Our target is the yeast GTPase-activating protein BEM2/IPL2, in this sequence: VPLEDVCERENTLIPTIVVKLLEEIELRGLDEVGLYRIPGSIGSINALKNAFDEEGATDNSFTLEDDRWFEVNAIAGCFKMYLRELPDSLFSHAMVNDFTDLAIKYKAHAMVNEEYKRMMNELLQKLPTCYYQTLKRIVFHLNKVHQHVVNNKMDASNLAIVFSMSFINQEDLANSMGSRLGAVQTILQDFIKNPNDYF

Our starting binder is an antibody Fv: VH: EVQLVQSGAEVKKPGATVKISCKVSGYTFTDYEIHWVQQAPGKGLEWMGWINPESGDTYYNQKFKDKATITADKSTDTAYMELSSLRSEDTAVYFCARGWFEDWFDPWGQGTLVTVSS VL: DIQMTQSPSSVSASVGDRVTITCKASQDIKSQVAWYQQKPGKAPKLLIYAASSLQSGVPSRFSGSGSGTDFTLTISSLQPEDFATYYCQQYFEYTFGGGTKVEIK

Structure prediction before any mutation:
């Protein structure tokens, strides 16, 4: 289901599943060694995803305070699976080339950091509201994960690798004329390290 | 174009150590992971572990965690895998491959045959 | 752990034949499957990613299908350069199938 349709149906700026999963990880998972990198069991991940599809469409009664959901890495895995199953990525098919072209120029030293940040902010303002708000929520979450790196061993570089496929559509990847995944990694690493520069 | 070029074949005695190199070109080394895969005679492909070249962080398949040590040198765009305490069952072709977390491998290095015999 | 059961282990076929290779995952892995071609003495080459997406430069006679636990690689009209061993891979935990050797009849 497209992100905008979920947000319209729920009358929210961010999908409820995203909020519930991230809040639970922030509550009990920030110090988990290898968070987002060490896989949870796929059986537990599938069970949690199915529970959201069957029970948790409404936000009032569904809770992650259940012995079935004890595994933090399964909660993290469910979140990653949700993002990768979106029909359109968070940079959108319409804008992914604009984002990645800018990062490619920056990586090639074709612009200074101040100009890069200004132009990136202009691109972010062009995203639909639910894309922007969901991206903002995720970036601040990943910044919190990064802040716990001493315990969880997941710095911004590792987190950027883990999440980059969630920000470029499969079709755009297949048609890429260059290292657009590497460009997405550069963008995400900067967002995770410096969220207040962009959001 | 994107290339991963591995060091040449090695013949070692039991108990020895070997270090295989994987030099990349055609992309920014620190933007992708390097994965290592074993192909033993009469067996299929088996994933061994990965390295994030930017951070130096590694993760290993449990089977290989006491056998392999994966490193990277950002200044030479080269990943390495060291195999220690070699035994005859370590005889295999070892591949490096460019990968992304929880994604496929593309491209692969040409492979390095390590033969362990007395 | 996720097991990938690949079948058949070998197939004998002629140029022009349709060849079908299957992989069964021990758990629901959605579409996280890649297919590789490996010729003797060479590295594996990516053919298909995400179960059904054709890698750039791969001939259109190759196709992939399936989701969940059952996956198929099809070569619609076998060519002389297609005699090789084919591997499926799930890339959640990076487990490979046992391989299928496609041999000339």
């Amino acid at each position: 289901v497209p992100l905008e349709d979920v947000c319209e149906r729920e009358n929210t700026l961010i999908p409820t599943i995203v909020v519930k999963l991230l809040e639970e990880i922030e509550l009990r998972g920030l110090d988990e060694v290898g968070l987002y990198r060490i896989p949870g069991s796929i059986g537990s991940i599938n069970a949690l995803k199915n529970a959201f599809d069957e029970e948790g469409a409404t936000d009032n009664s569904f809770t992650l305070e259940d012995d079935r959901w004890f595994e933090v890495n399964a909660i993290a895995g469910c979140f990653k699976m949700y993002l990768r199953e979106l029909p359109d990525s968070l940079f959108s098919h319409a804008m992914v080339n604009d984002f990645t072209d800018l990062a490619i120029k920056y990586k090639a030293h074709a612009m200074v950091n101040e100009e890069y940040k200004r132009m990136m902010n202009e691109l972010l303002q062009k995203l639909p509201t639910c894309y922007y708000q969901t991206l903002k929520r995720i970036v601040f979450h990943l910044n919190k994960v990064h802040q716990h790196v001493v315990n969880n061993k997941m710095d911004a570089s590792n987190l950027a690798i883990v999440f980059s496929m969630s920000f470029i559509n499969q079709e755009d990847l297949a048609n890429s004329m260059g290292s657009r995944l590497g460009a997405v990694q550069t963008i995400l690493q900067d967002f995770i390290k410096n969220p207040n520069d962009y959001f | 174009e994107v290339q991963l070029v591995q060091s040449g074949a090695e013949v070692k005695k039991p108990g020895a150590t070997v270090k295989i190199s994987c030099k990349v070109s055609g992309y920014t080394f620190t933007d992708y992971e390097i994965h290592w895969v074993q192909q033993a005679p009469g067996k299929g492909l088996e994933w061994m572990g990965w390295i994030n070249p930017e951070s130096g962080d590694t993760y290993y398949n449990q089977k290989f965690k006491d056998k392999a040590t994966i490193t990277a040198d950002k200044s030479t765009d080269t990943a390495y895998m060291e195999l220690s305490s070699l035994r005859s069952e370590d005889t295999a072709v070892y591949f490096c491959a460019r990968g992304w977390f929880e994604d496929w491998f593309d491209p692969w290095g040409q492979g390095t045959l390590v033969t362990v015999s007395s | 752990d996720i097991q990938m059961t690949q079948s058949p282990s070998s197939v004998s076929a002629s140029v022009g034949d349709r060849v079908t290779i299957t992989c069964k995952a021990s758990q629901d892995i959605k579409s996280q499957v890649a297919w590789y071609q490996q010729k003797p003495g060479k590295a594996p080459k990516l053919l298909i990613y995400a179960a059904s997406s054709l890698q750039s430069g791969v001939p259109s006679r190759f196709s992939g299908s399936g989701s969940g636990t059952d996956f198929t690689l099809t070569i619609s009209s076998l060519q002389p350069e297609d005699f090789a061993t084919y591997y499926c891979q799930q890339y959640f935990e990076y487990t490979f199938g046992g391989g299928t050797k496609v041999e000339i009849k």

The site is mostly helical. On the target, a loop carrying R37, P39 and G40 leads into I42 and N46. Charged K80, R84 and E85 surround M81, while N158 borders a nonpolar stretch formed by I161, V162, M165 and L181.

Binder residues are labelled heavy or light, and unlabelled residues belong to the target. Numbering is sequential along each chain. Every structure and outcome here is a computed prediction, untested by experiment.

## Variant 1: heavy N52H and heavy Y59L

With these two CDR-H2 swaps, the binder should bind less avidly than the starting design. Heavy N52 hydrogen-bonds to N158 and rests against I161, while heavy Y59 lies against I38. The variant has no reliable modelled placement, so we cannot tell what replaces those contacts or which swap matters. The start remains the current lead.

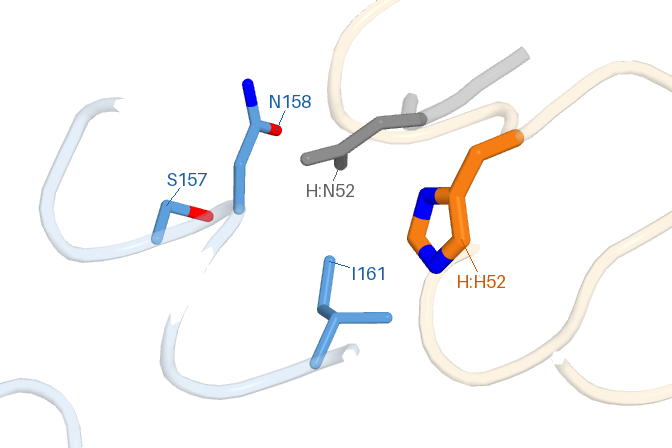
Heavy N52H near target S157, N158 and I161, with the old side chain gray, the new one orange and target residues blue. Dashes in these pictures mark polar contacts in a single prediction; the discussion ignores those that don't recur across predictions.

## Variant 2: light S53T

Light S53T, in CDR-L2, gives a probable loss of predicted affinity. Threonine adds just a methyl group to a serine that has no consistent contact with the target. The variant's binding position is uncertain, and the contacts offer no explanation. We keep serine.

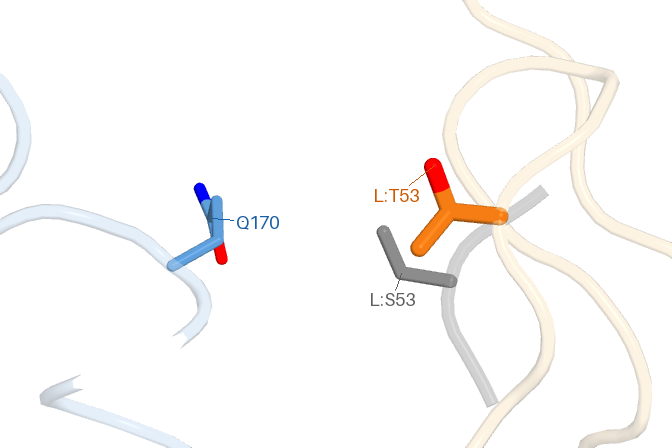
Light S53T with target Q170.

## Variant 3: heavy F101V and light Y49V

Introducing these valines, in CDR-H3 and the light framework respectively, probably lowers predicted affinity. Heavy F101 sits against R37, K80 and V162, and light Y49 against A174. A short, branched valine may not reach those surfaces, but the new complex is too uncertain to show this. Neither swap stays.

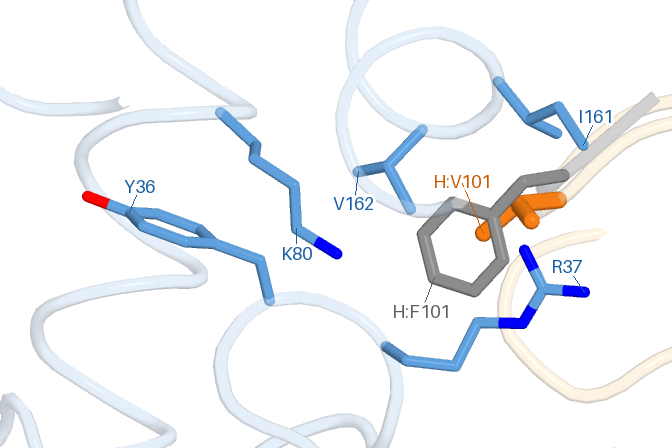
Heavy F101V with target R37, K80 and V162.

## Variant 4: heavy F101H and light F92Y

When these two swaps are introduced, the modelled complex is tighter. Heavy H101 keeps phenylalanine's contacts with R37 and V162, and now hydrogen-bonds to K80. In CDR-L3, light Y92 stays against P39 and I42, gives up I45 and gains a hydrogen bond to the G40 backbone. Elsewhere, heavy E33 loses its salt bridge to R37.

Notice that each swap keeps a ring and adds a polar group that finds a partner. That plausibly explains the gain, though we cannot credit either alone. This becomes the current lead.

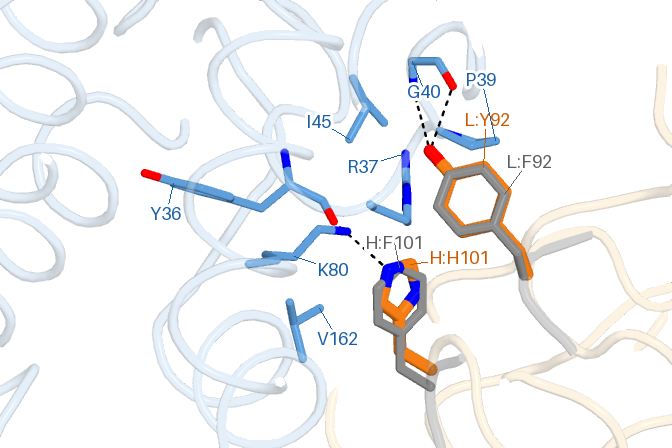
Heavy F101H and light F92Y with target R37, P39, G40, I45, K80 and V162.

## Variant 5: heavy E102K

The binder with heavy E102K, in CDR-H3, should bind far less avidly than the current lead. The glutamate forms a salt bridge with K80, and its backbone hydrogen-bonds to R84. With lysine, no dependable binding arrangement emerges. The likely reason is that we have put a positive charge beside two others. Glutamate stays.

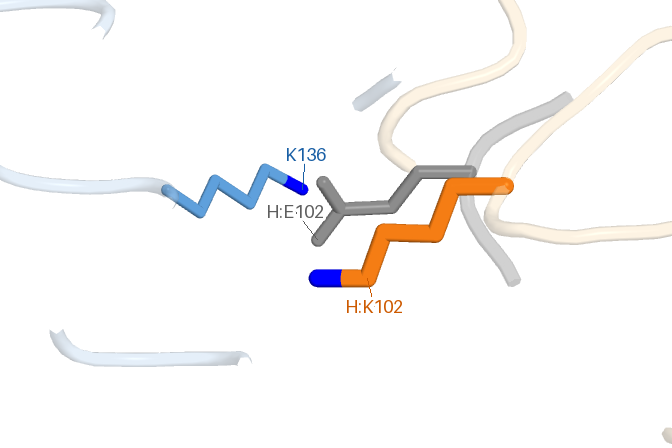
Heavy E102K with target K136, the old binder overlaid on the new pose.

## Variant 6: heavy W100H

Heavy W100H, also in CDR-H3, leaves predicted affinity about level. In the current lead, the tryptophan lies against L173 and L181. Histidine contacts I161, M165 and L181, and hydrogen-bonds to S164, Q185 and the I161 backbone. Other contacts come and go, including the loss of heavy E102's backbone bond to R84.

Why do the new bonds buy so little? Perhaps they only repay the cost of taking a polar ring out of water. We keep the current lead.

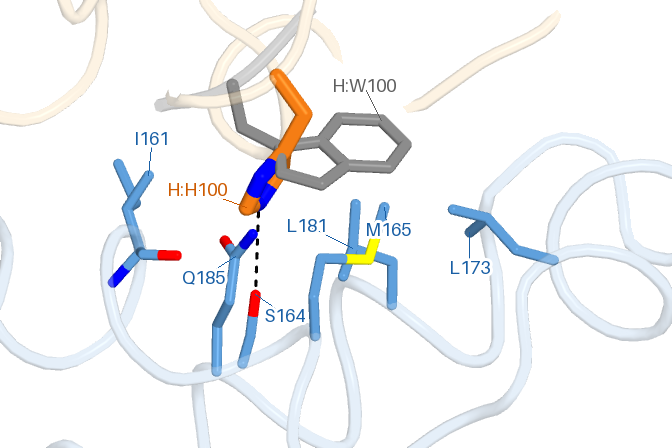
Heavy W100H with target I161, S164, M165, L173, L181 and Q185.

## Variant 7: heavy D103Q and light Y92F

Introducing this pair sharply reduces predicted affinity. The CDR-H3 swap removes the charge that pairs heavy D103 with R84, and the light swap removes the hydroxyl available to the G40 backbone. Either loss could matter, and the variant cannot be placed with confidence. We take neither forward.

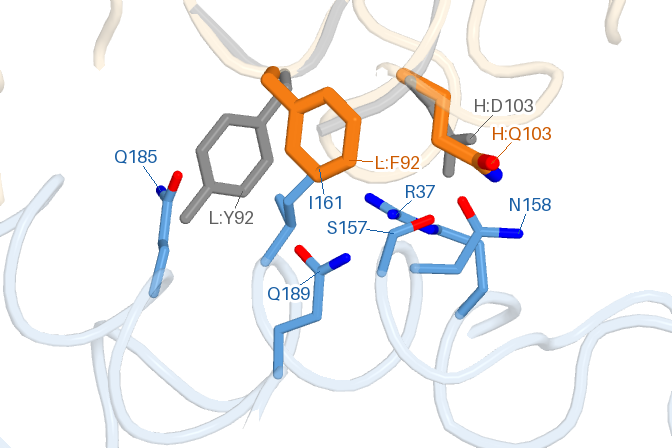
Light Y92F and heavy D103Q with target R37, N158, I161 and Q185, the old binder overlaid on the new pose.

## Variant 8: heavy W100F

With heavy W100F, the complex is predicted to be tighter. Where tryptophan meets L173 and L181, phenylalanine settles against I161, S164, M165 and L181. Histidine reaches much the same surface without a gain, which suggests that this patch prefers a ring both smaller than tryptophan and nonpolar. Heavy F100 joins the current lead.

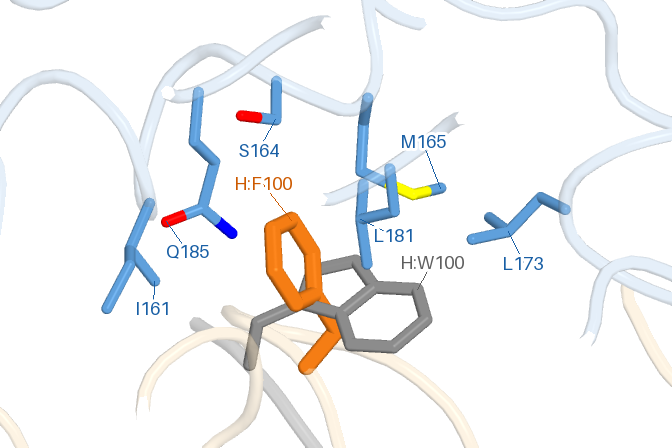
Heavy W100F with target I161, S164, M165, L173 and L181.

## Variant 9: heavy Y27M, heavy H101I and heavy E102W

With these three swaps, the binder should bind far less avidly. Heavy Y27, in CDR-H1, only grazes M177. Heavy H101 and heavy E102, however, both engage K80 through their side chains and R84 through their backbones. Removing both polar partners of K80 is a plausible cause, although the new geometry is unresolved and the swaps come together. The current lead stands.

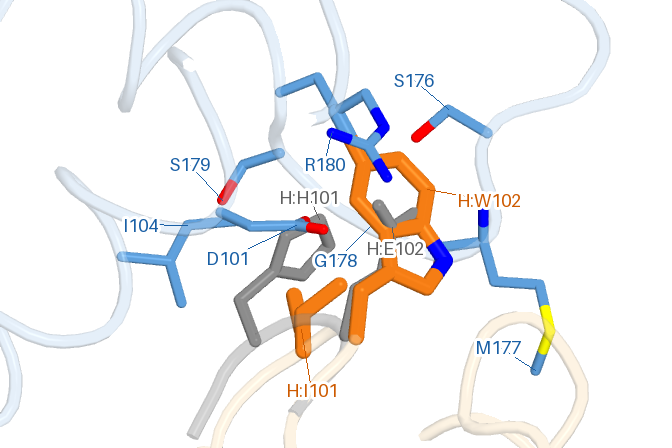
Heavy H101I and heavy E102W with target D101, I104 and S176 through R180, the old binder overlaid on the new pose.

## Variant 10: heavy D31Y, light K30H and light Q32H

These swaps in CDR-H1 and CDR-L1 bring a loss of predicted affinity. Heavy Y31 keeps the backbone bond to Q185 and adds packing against L181, G182 and Q185. Light H30 keeps lysine's contact with M81, meets K49, and hydrogen-bonds to N46 and E85. Light H32, like the glutamine before it, only brushes the target.

Meanwhile, CDR-H3 loses some contacts, including heavy F100 with I161 and heavy D103 with M165. Those losses may outweigh the additions. We keep none of the three.

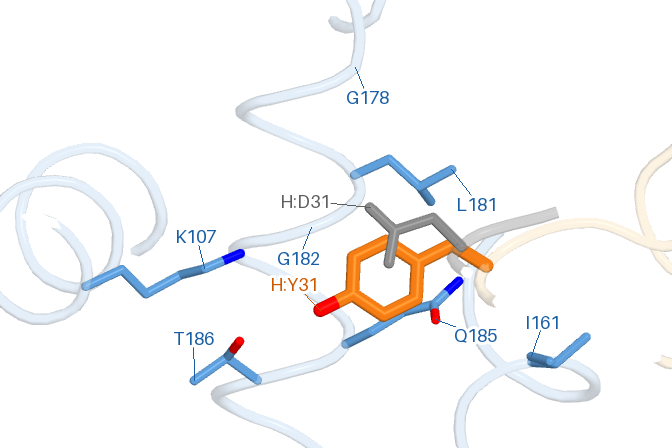
Heavy D31Y with target K107, L181, G182 and Q185.

## Variant 11: heavy E33Y, light K30R and light Q32Y

Introducing these swaps raises predicted affinity. In CDR-H1, heavy Y33 rests against I161, which the glutamate hardly reaches. Light R30 retains the M81 contact and adds a hydrogen bond to N46 and a salt bridge to E85, despite lying near positive K49. Light Y32 replaces a glancing contact with R84 by packing against M81 and hydrogen-bonding to E85.

Heavy E54 loses touch with S157, and heavy H101 loses its backbone bond to R84. Covering nonpolar surface while pairing with E85 seems to more than compensate, though each swap's share is unknown. All three enter the current lead.

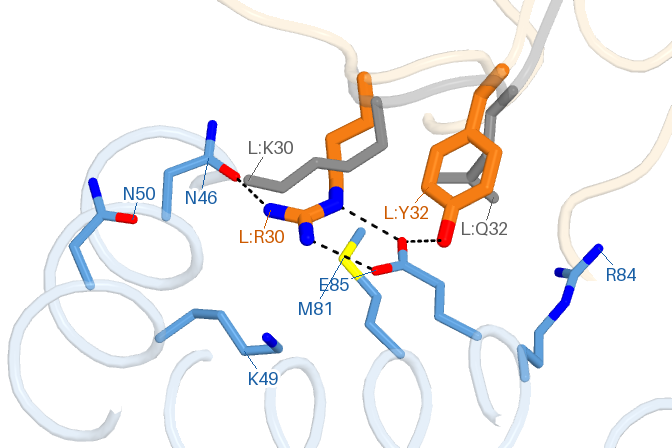
Light K30R and light Q32Y with target N46, K49, M81, R84 and E85.

## Variant 12: heavy S55N, heavy H101Y and light I29L

When these swaps go in, the modelled complex is far weaker. In CDR-H2, heavy N55 keeps serine's bond to N158 and adds one to D155. Heavy Y101 preserves histidine's contacts and also bonds to the backbones of Y36 and R37. But light L29 only skims I42, where isoleucine packs, and light Y32 loses both M81 and E85. A disturbed CDR-L1 may be responsible, though the contacts do not fully explain so large a drop. The current lead is unchanged.

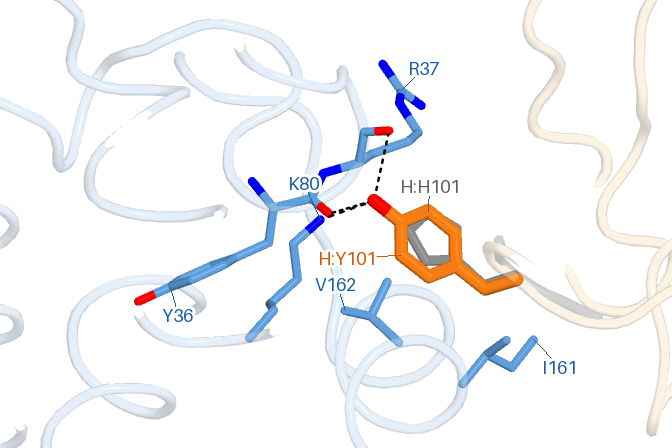
Heavy H101Y with target Y36, R37, K80 and V162.

## Variant 13: heavy E102W

The binder with heavy E102W alone should bind less avidly. Tryptophan keeps the backbone bond to R84 and spreads across K80, M81 and R84, but the salt bridge is gone. Heavy N52 also loses N158, and heavy H101 loses R37. Added surface appears a poor substitute for complementary charge, so we retain glutamate.

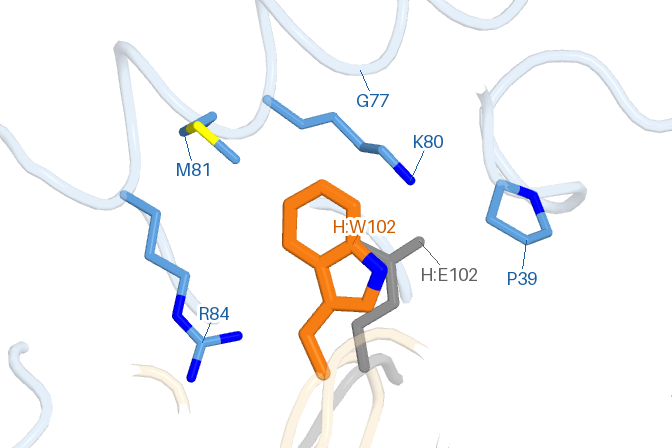
Heavy E102W with target K80, M81 and R84.

## Variant 14: heavy E102D

Heavy E102D gives a predicted loss of affinity. Aspartate preserves both the K80 salt bridge and the backbone bond to R84. Over in CDR-H2, though, heavy N52, heavy S55 and heavy D57 all lose their hydrogen bonds to N158. One reading is that the shorter side chain makes the binder shift to reach K80. Glutamate stays.

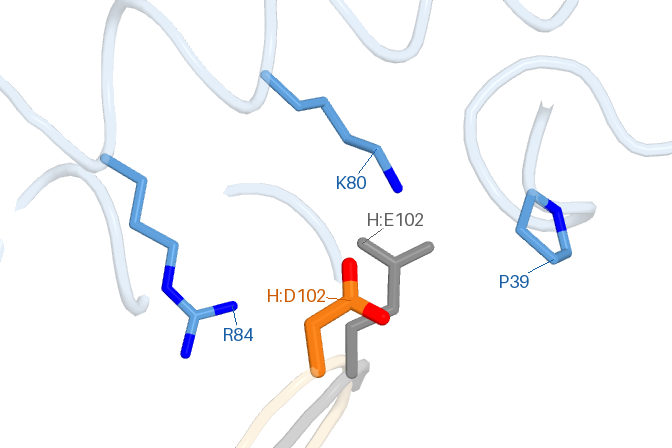
Heavy E102D with target P39, K80 and R84.

## What this target wants

Variant 11 is the best overall, with predicted binding far stronger than the start. It carries heavy E33Y, heavy W100F and heavy F101H, plus light K30R, light Q32Y and light F92Y, and its interface is modelled with confidence.

Here is its sequence: VH: EVQLVQSGAEVKKPGATVKISCKVSGYTFTDYYIHWVQQAPGKGLEWMGWINPESGDTYYNQKFKDKATITADKSTDTAYMELSSLRSEDTAVYFCARGFHEDWFDPWGQGTLVTVSS VL: DIQMTQSPSSVSASVGDRVTITCKASQDIRSYVAWYQQKPGKAPKLLIYAASSLQSGVPSRFSGSGSGTDFTLTISSLQPEDFATYYCQQYYEYTFGGGTKVEIK

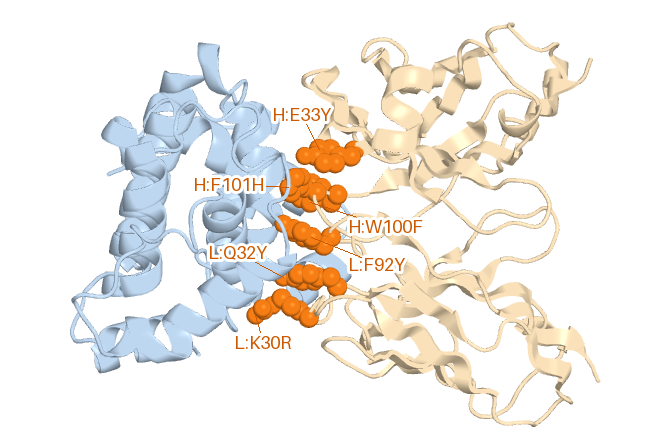
The whole final complex, target pale blue and binder pale orange, with side chains that differ from the start as orange spheres.

The predictions favor a CDR-H3 that matches both the nonpolar and the basic parts of this site. The clearest evidence, from single swaps, supports phenylalanine at heavy 100, against I161, M165 and L181, and glutamate at heavy 102, opposite K80.

Grouped swaps support histidine at heavy 101 for K80, aspartate at heavy 103 for R84, and tyrosine at heavy 33 for I161. They also favor arginine at light 30 and tyrosine at light 32 around M81 and E85, with tyrosine at light 92 reaching the G40 backbone. Small polar CDR-H2 side chains around N158 and light I29 against I42 look worth preserving.

The predictions argue against reversing, removing or shortening the acid at heavy 102, and against adding contacts in one loop at the expense of those another loop already makes.